The nanobody covered a patch of a bacterial SprT-like family protein where a helix ran alongside a short strand, with loops and parts of other helices at the edges.

Target sequence: MSREDAAARRLYAWEDRVVAPRDTSLVPFAQLQALVDHVWAAEGLRFPPRVRPLPRQARRTVARATRLAIEAPPELPSWVLLHELAHAMTSTAEGESAGHGPAFVGLYLGLLVRHARMPEAELVASLRTAGIDIDLAARPAFLG

Starting nanobody: EVQLVESGGGLVQAGGSLRLSCVASGITVNTPLMAWYRQPPGNERDWVATILNGFSLLADSVKGRFTVSRDNAKNTLYLQMNSLEPEDTATYYCWDSKNKIWGQGTLVTVSS

Predicted structure:
Amino acid sequence: MSREDAAARRLYAWEDRVVAPRDTSLVPFAQLQALVDHVWAAEGLRFPPRVRPLPRQARRTVARATRLAIEAPPELPSWVLLHELAHAMTSTAEGESAGHGPAFVGLYLGLLVRHARMPEAELVASLRTAGIDIDLAARPAFLG
Amino acid sequence: EVQLVESGGGLVQAGGSLRLSCVASGITVNTPLMAWYRQPPGNERDWVATILNGFSLLADSVKGRFTVSRDNAKNTLYLQMNSLEPEDTATYYCWDSKNKIWGQGTLVTVSS
């Protein structure tokens, strides 16, 4: 099992326990691009990823992201969109990715606090209790 | 049981303004996303505006002209429509994301 796979599973378990119960917003597909644009601009970033439909063959995928695109189902919890935005922020147009490592977690935490209004101290404490490393100084990959 | 009732529609000349209201009744403790949609005659419902987590999102076609807001004490969602154009003619619907319910709609007609 790769380090990336183990990190992903640990993060998903934490999300199910801590994040999902705090945000029950379901965002229809038609609104997703506007939400992406809002969050990206609020983070001081230009050239947001483009939202497009998730392929039907992506059976085990809730949503996915590259620096350039977010593929989403017909509706998506808002916190899941923030998760995918953190992937876009930690990816480059060339396809490099931070996976679910500390840089991803650091940026994701910030998005949850600022855009889902989640309590930072509780999120940090629960992440640490779950053994998930956080890079609080992480910056988007494409900014250097 | 949760119900949404829109009001405030009517006939208005191009360039005019209207304020739509959507009053929610029943228990909606966790309704963090509410939206306005509109259905032009003979067309599908199109998304207009959303309130989510205390901020608003607007469709490109209405940015700068429409504003969405919510008064939680009155269980009411508002759509302020300014600089109305004939293309804004539609039945406007309030929508609740959590319960997946629609109001009955309020007709807005914008004359040229």
């Amino acid at each position: 099992m790769s380090r990336e796979d183990a990190a992903a599973r640990r993060l998903y378990a934490w999300e199910d326990r801590v994040v999902a119960p705090r945000d029950t917003s379901l965002v229809p597909f038609a609104q997703l691009q506007a939400l992406v644009d809002h969050v990206w601009a609020a983070e001081g970033l230009r050239f947001p990823p483009r939202v497009r439909p998730l392929p039907r063959q992506a059976r085990r995928t809730v949503a996915r992201a590259t620096r350039l695109a977010i593929e989403a189902p017909p509706e998506l919890p808002s916190w899941v969109l923030l998760h995918e935005l953190a992937h876009a922020m930690t990816s480059t147009a060339e396809g490099e990715s931070a996976g679910h490592g500390p840089a991803f977690v650091g940026l994701y935490l910030g998005l949850l606090v600022r855009h889902a209004r989640m309590p930072e101290a509780e999120l940090v404490a629960s992440l640490r209790t779950a053994g998930i490393d956080i890079d609080l100084a992480a910056r988007p990959a494409f900014l250097g | 049981e949760v119900q949404l009732v829109e009001s405030g529609g009517g006939l208005v000349q191009a360039g005019g303004s209207l304020r739509l209201s959507c009053v929610a009744s029943g228990i909606t403790v966790n309704t963090p996303l509410m939206a306005w949609y509109r259905q032009p005659p003979g067309n599908e419902r199109d998304w207009v505006a959303t309130i989510l987590n205390g901020f608003s999102l607007l469709a490109d076609s209405v940015k700068g002209r429409f504003t969405v807001s919510r008064d939680n004490a009155k269980n009411t969602l508002y759509l302020q429509m300014n600089s109305l154009e004939p293309e804004d003619t539609a039945t406007y619907y309030c929508w609740d994301s959590k319960n997946k319910i629609w109001g009955q709609g309020t007709l807005v007609t914008v004359s040229s």

All structures and outcomes here came from computational predictions, not measurements. Numbering runs sequentially along each chain, without an antibody scheme. Every mutation was in the nanobody, and each candidate was compared with its parent, the best design up to that point.

In the starting model, the nanobody's Tyr37 and Thr50 hydrogen-bonded to target Gln31, while its Trp47, Leu52, Phe55 and Leu57 lay along the same helix. Its Leu33 and Trp95 rested on the strand, and its Lys100 formed a salt bridge with target Glu75.

The first candidate, Asn53Leu with Leu57Tyr, was predicted to be strongly unfavorable. In CDR2, Asn53 had hydrogen-bonded to the backbone of target His115, and Leu57 had sat against target Ala34, Leu35 and His38. Leucine cannot make that side-chain bond, and tyrosine may have been too bulky for the helix surface. The variant could not be placed reliably, so both explanations remained conjecture.

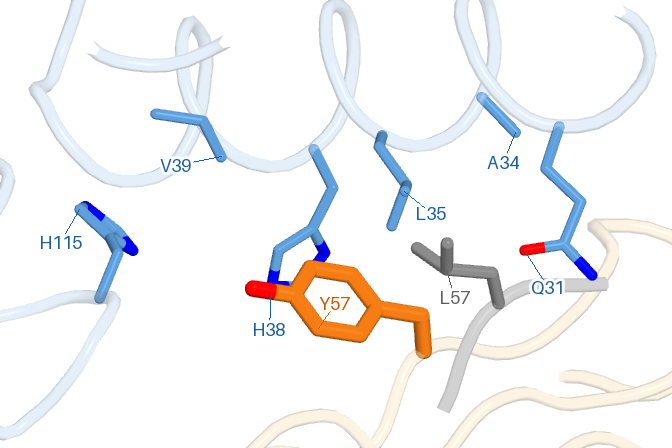
Leu57Tyr near target Ala34, Leu35 and His38, with the old side chain gray, the new one orange and target residues blue. In every panel, a dashed line is a polar contact in that particular model; the discussion ignores those that don't recur across predictions.

My guess from the model was that Asn53Leu with Ser97Gly weakened binding greatly. Ser97, in CDR3, had only grazed target Leu26, and no dependable pose emerged for the variant. The recurrence of Leu53 cast suspicion on a hydrophobic residue there, although glycine could also have loosened CDR3.

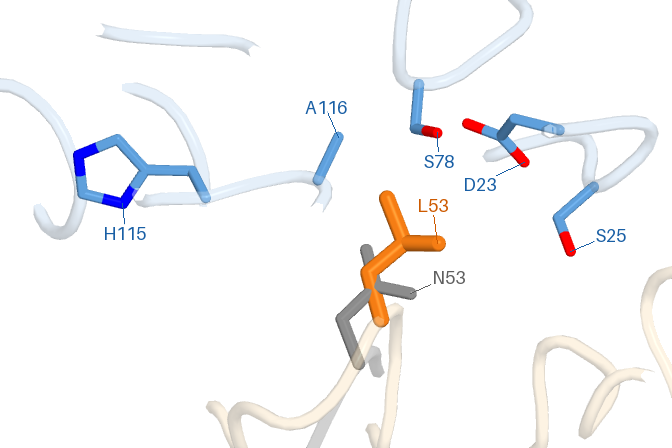
Asn53Leu near target Ser78, His115 and Ala116.

Predicted binding for the Phe55Ile variant seemed stronger than for the parent. In CDR2, Phe55 had lain against target Leu35 and His38. Isoleucine kept only the His38 contact in this model, and the bond from nanobody Asn53 to target His115 disappeared too. Those losses did not explain the gain, though a smaller branched side chain may have fitted the helix more comfortably. This candidate became the parent.

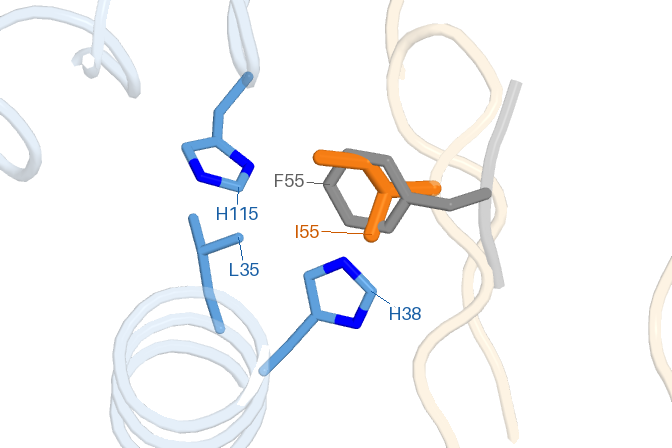
Phe55Ile beside target Leu35, His38 and His115.

The computed outcome of Thr50Leu with Leu57Glu was a severely destabilized complex. Thr50, in CDR2, had both packed against target Gln31 and hydrogen-bonded to it. Leucine removed the hydroxyl, while glutamate put a charge where Leu57 had covered a largely nonpolar patch. Either could have been costly, but the pose was too uncertain to tell.

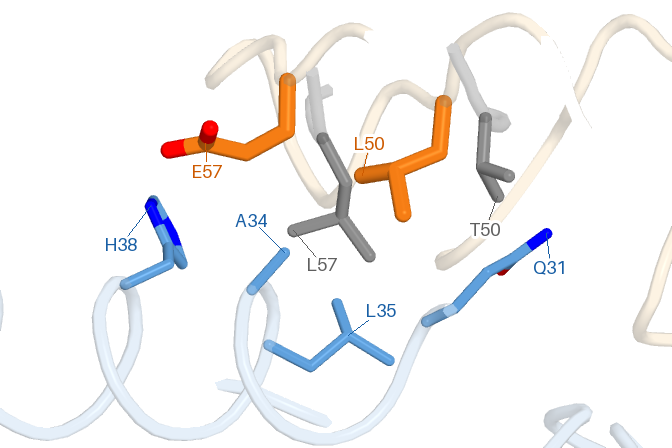
Thr50Leu and Leu57Glu by target Gln31, Ala34, Leu35 and His38.

For Ala35Ser with Gly54Asp, modelled binding was stronger than the parent's. In the nanobody's CDR1, Ala35 had just brushed target Gln31, and serine added a hydrogen bond to it. In CDR2, Gly54 had scarcely reached target Arg117, whereas aspartate lay against it and formed a salt bridge. Both gave a nearby polar group a complementary partner, so either or both could have helped. The pair was carried forward.

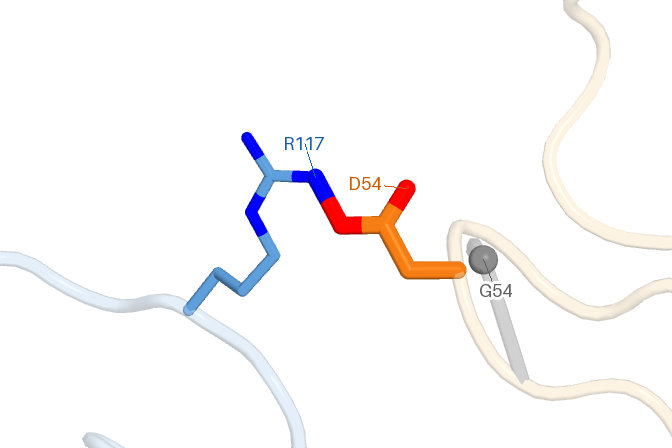
Gly54Asp next to target Arg117.

Leu52Tyr together with Leu57Asn was computed to be unfavorable. Tyr52, in CDR2, kept leucine's contact with target Leu35, reached target Ser78 and hydrogen-bonded to target Asp23. The nanobody also gained contacts with target Ser25 and His115. However, Asn57 held only target Ala34, giving up Leu35 and His38, and nanobody Thr50 stopped packing against target Gln31. I inferred that additions around the rim did not repay poorer coverage of the helix.

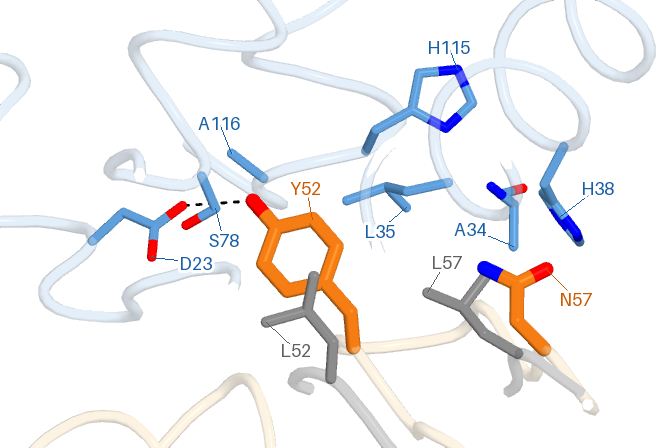
Leu52Tyr and Leu57Asn among target Asp23, Ala34, Leu35, His38 and Ser78.

My reading of the prediction was that Leu33Tyr with Ile55Phe weakened binding sharply. Leu33, in CDR1, had rested on target Val27 and Ile55 on target His38, but the variant had no trustworthy pose. Restoring Phe55 undid an earlier gain. Since the starting design had accommodated it, though, I suspected that tyrosine also crowded the strand.

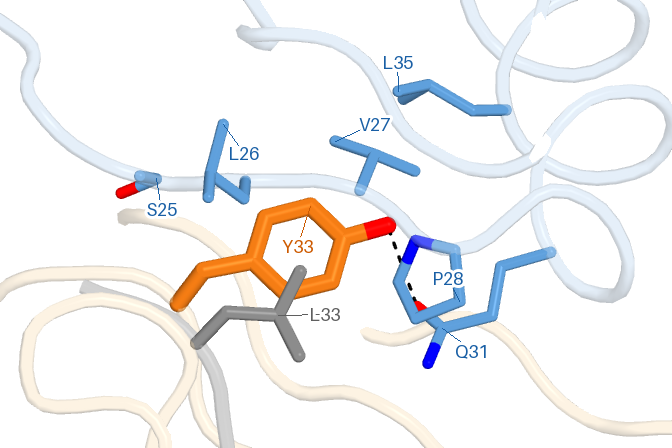
Leu33Tyr near target Val27, Pro28 and Gln31.

With Leu33Met and Thr50Gln, expected binding strength fell far below the parent's. The model could not settle on a placement. Methionine stayed hydrophobic but lacked the branched shape that had met target Val27. Glutamine could still hydrogen-bond, but was perhaps too long to meet target Gln31 as threonine had. If so, reach mattered as well as polarity at position 50.

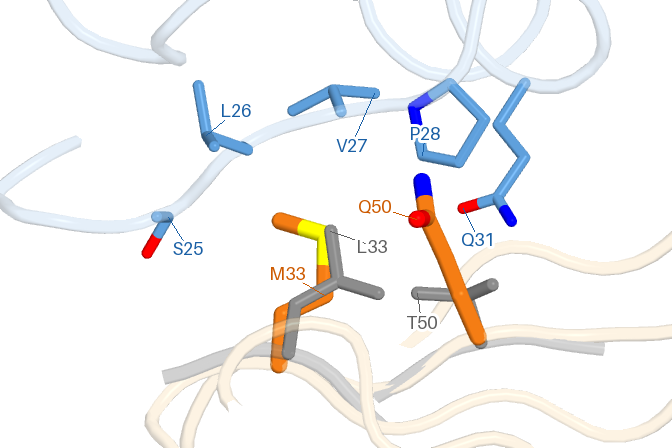
Leu33Met and Thr50Gln near target Val27 and Gln31, with the variant laid onto the parent's pose.

Leu57Phe with Ser97Tyr was predicted to destabilize the complex heavily. In this parent, Ser97 had hydrogen-bonded to the backbone of target Leu26, and Leu57 still spanned target Ala34, Leu35 and His38. No convincing pose was found with the two rings. Phenylalanine preserved the nonpolar character of position 57, so bulk or shape at one or both sites was the likelier problem.

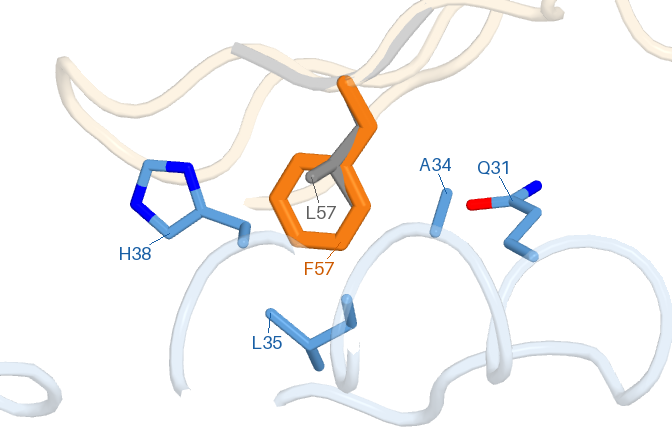
Leu57Phe near target Ala34, Leu35 and His38, with the variant superimposed on the parent's pose.

For Pro32Asn, computed binding was on par with the parent's. Pro32, in CDR1, had leaned on target Ser25, which asparagine only skimmed. That edge contact apparently contributed little, and the parent kept its proline.

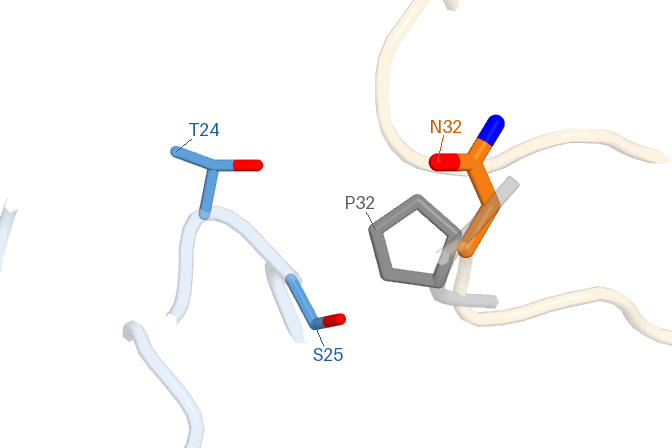
Pro32Asn beside target Thr24 and Ser25.

The pairing of Leu58Tyr and Asn99Arg was predicted to be favorable. Neither original residue had made a lasting contact with the target. Tyr58, in CDR2, came only marginally close to target Ala34, and Arg99, in CDR3, found no steady partner. The contacts therefore did not account for the improvement, which may have involved loop shape or overall charge. Both mutations passed into the new parent.

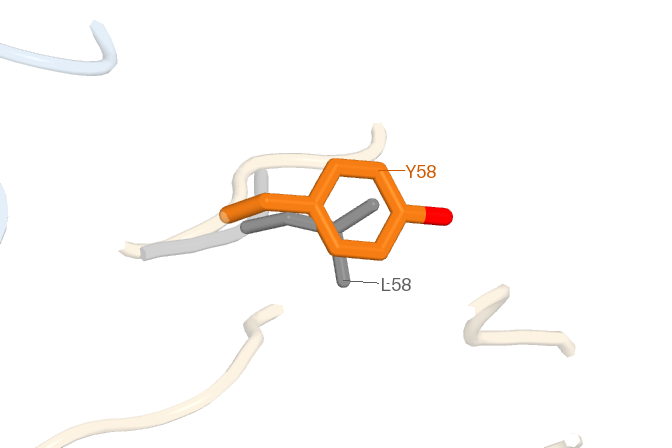
Leu58Tyr, with no target residue close enough to be drawn.

Going by the model, I expected Leu57Ser with Ser97Trp to weaken binding drastically. Serine was probably too small and polar to replace leucine across target Ala34, Leu35 and His38. Tryptophan meanwhile added considerable bulk where Ser97 had lightly touched target Leu26. Without a reliable pose, I could not apportion the damage.

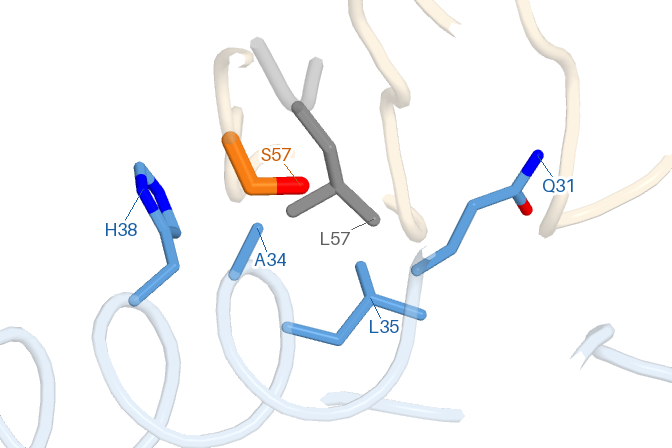
Leu57Ser facing target Ala34, Leu35 and His38.

Modelled binding for Leu33Arg with Ser35Ala seemed much weaker than for the parent. Arg33 traded leucine's contact with target Val27 for packing against target Pro28 and a hydrogen bond to the backbone of target Leu26. Nanobody Ala35 could not keep serine's bond to target Gln31. Elsewhere, the nanobody lost the packing of Thr50 on target Gln31 and of Trp95 on target Pro28, plus the salt bridge from Lys100. The long arginine may have disturbed its neighbors' seating.

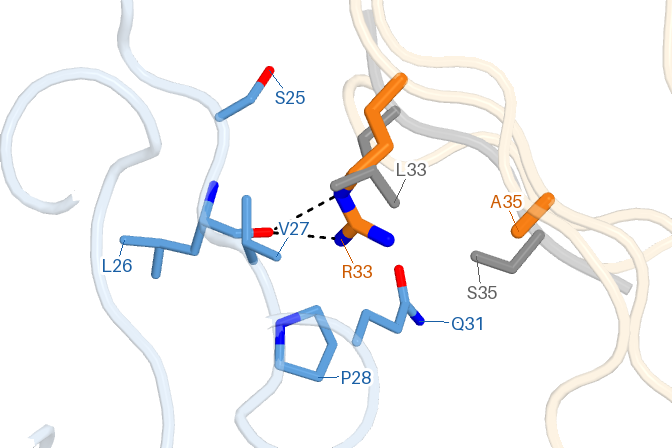
Leu33Arg and Ser35Ala near target Leu26, Val27, Pro28 and Gln31.

The predicted outcome of Ser97Asn with Lys100Tyr was a far less stable complex. Asn97 did more than serine had, bonding to the backbone of target Leu26 and contacting target Pro28, but nanobody Trp95 lost its own hold on that proline. Tyr100 gave up the salt bridge to target Glu75 and gained nothing steady. The established CDR3 contacts were apparently worth more than their replacements.

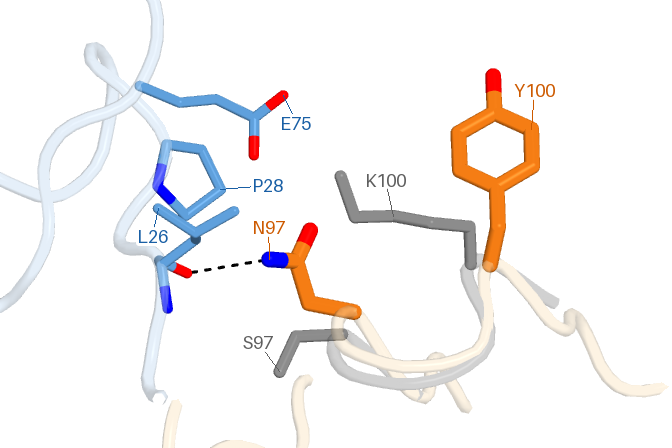
Ser97Asn and Lys100Tyr with target Leu26, Pro28 and Glu75.

For the double reversion Ser35Ala and Arg99Asn, computed binding was weaker than the parent's. Nanobody position 35 dropped from a hydrogen bond with target Gln31 to a glancing touch, while position 99 made no steady contact either way. The missing bond was the visible explanation, but an indirect contribution from Arg99 could not be excluded.

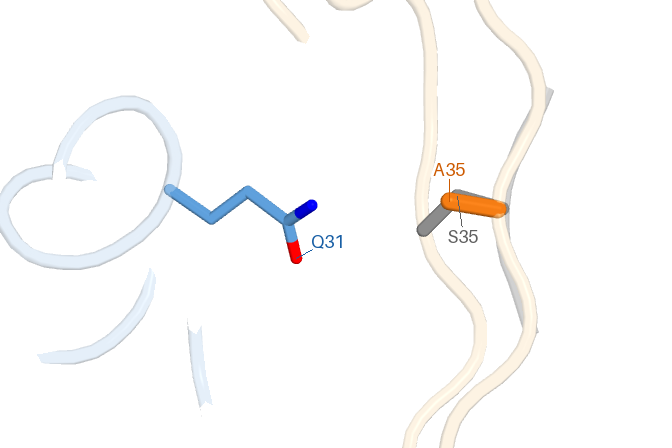
Ser35Ala beside target Gln31.

Pro32Glu combined with Asn53Asp was highly unfavorable in the prediction. Glu32 lost proline's faint contact with target Ser25. Asn53 had by now been resting against target Arg117, and aspartate hardly reached it despite the complementary charge. Nanobody Asp54 also stopped packing on that arginine, and nanobody Leu52 came off target Leu35. Ser97 of the nanobody regained its bond to the target backbone, evidently to little benefit. Adjacent aspartates may have repelled each other and distorted CDR2, though Glu32 could have shared the blame.

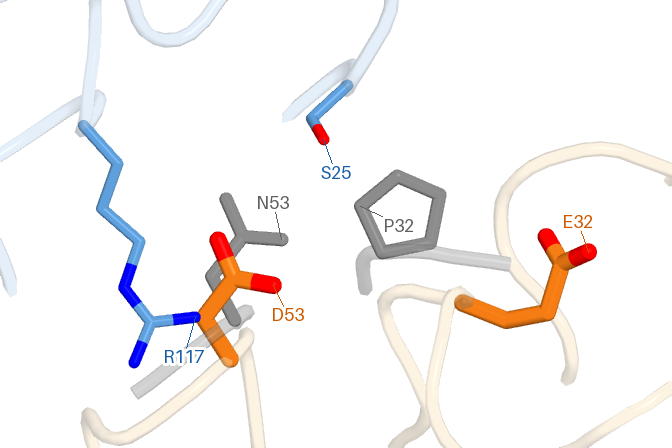
Pro32Glu and Asn53Asp with target Ser25 and Arg117.

My guess, based on the computation, was that Ser35Tyr with Asp54Gln weakened binding substantially. Tyrosine retained a hydroxyl but carried it much farther out than the serine that had bonded to target Gln31. Neutral glutamine could not preserve the salt bridge with target Arg117. The placement was unreliable, so crowding and lost charge pairing were only plausible causes.

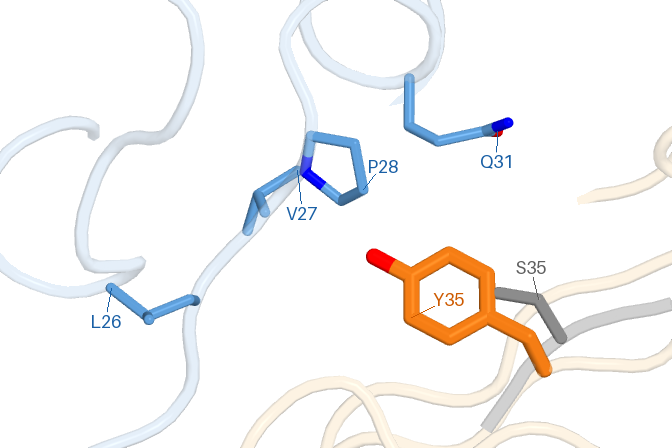
Ser35Tyr near target Val27, Pro28 and Gln31.

Predicted binding for Ile55Tyr with Tyr58His appeared much weaker than for the parent. Ile55 contacted both target Leu35 and His38 in this parent. Tyrosine kept both and added packing and a hydrogen bond with target His115, while His58 grazed target Ala34 just as Tyr58 had. These contacts offered no reason for the drop. It was consistent with the earlier preference for isoleucine over a ring at 55, but losing Tyr58 may also have mattered.

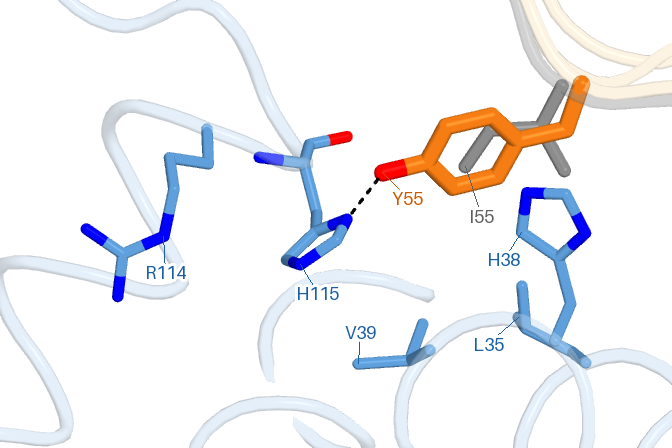
Ile55Tyr among target Leu35, His38 and His115.

The best design overall carried Ala35Ser, Gly54Asp, Phe55Ile, Leu58Tyr and Asn99Arg. It was predicted to bind far better than the starting nanobody, with a confidently modelled interface.

Final nanobody: EVQLVESGGGLVQAGGSLRLSCVASGITVNTPLMSWYRQPPGNERDWVATILNDISLYADSVKGRFTVSRDNAKNTLYLQMNSLEPEDTATYYCWDSKRKIWGQGTLVTVSS

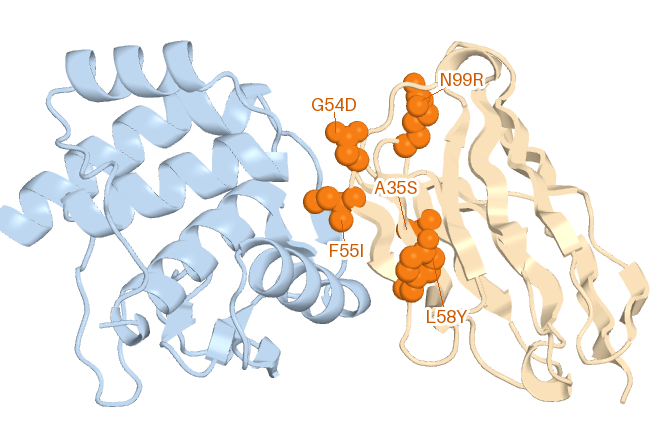
The final complex, with the target pale blue, the nanobody pale orange and side chains that differ from the start as orange spheres.

For this target, the predictions favored surrounding its Gln31 with hydrogen-bonding partners of suitable reach: the nanobody's small Ser35 and Thr50, together with framework Tyr37 and with Trp47 packed alongside. The helix face at target Ala34, Leu35 and His38 suited branched aliphatic side chains, supplied by nanobody Leu52, Ile55 and Leu57. Along the strand, the favored arrangement put nanobody Leu33 on target Val27 and nanobody Trp95 on target Pro28, with a small serine at 97. Opposite charges paired at the edges, nanobody Asp54 with target Arg117 and nanobody Lys100 with target Glu75, and a neutral Asn53 was preferred beside the aspartate. Nanobody Tyr58 and Arg99 were favored together for unclear reasons, while position 32 tolerated asparagine.

The predictions argued against rings at nanobody position 55, replacing Leu33 or Leu57, enlarging the residues at 35, 50 or 97, and trading established packing or salt bridges for extra contacts at the rim. Most of that evidence came from paired mutations, and only the preference for isoleucine over phenylalanine at 55 was isolated as a gain by a single change.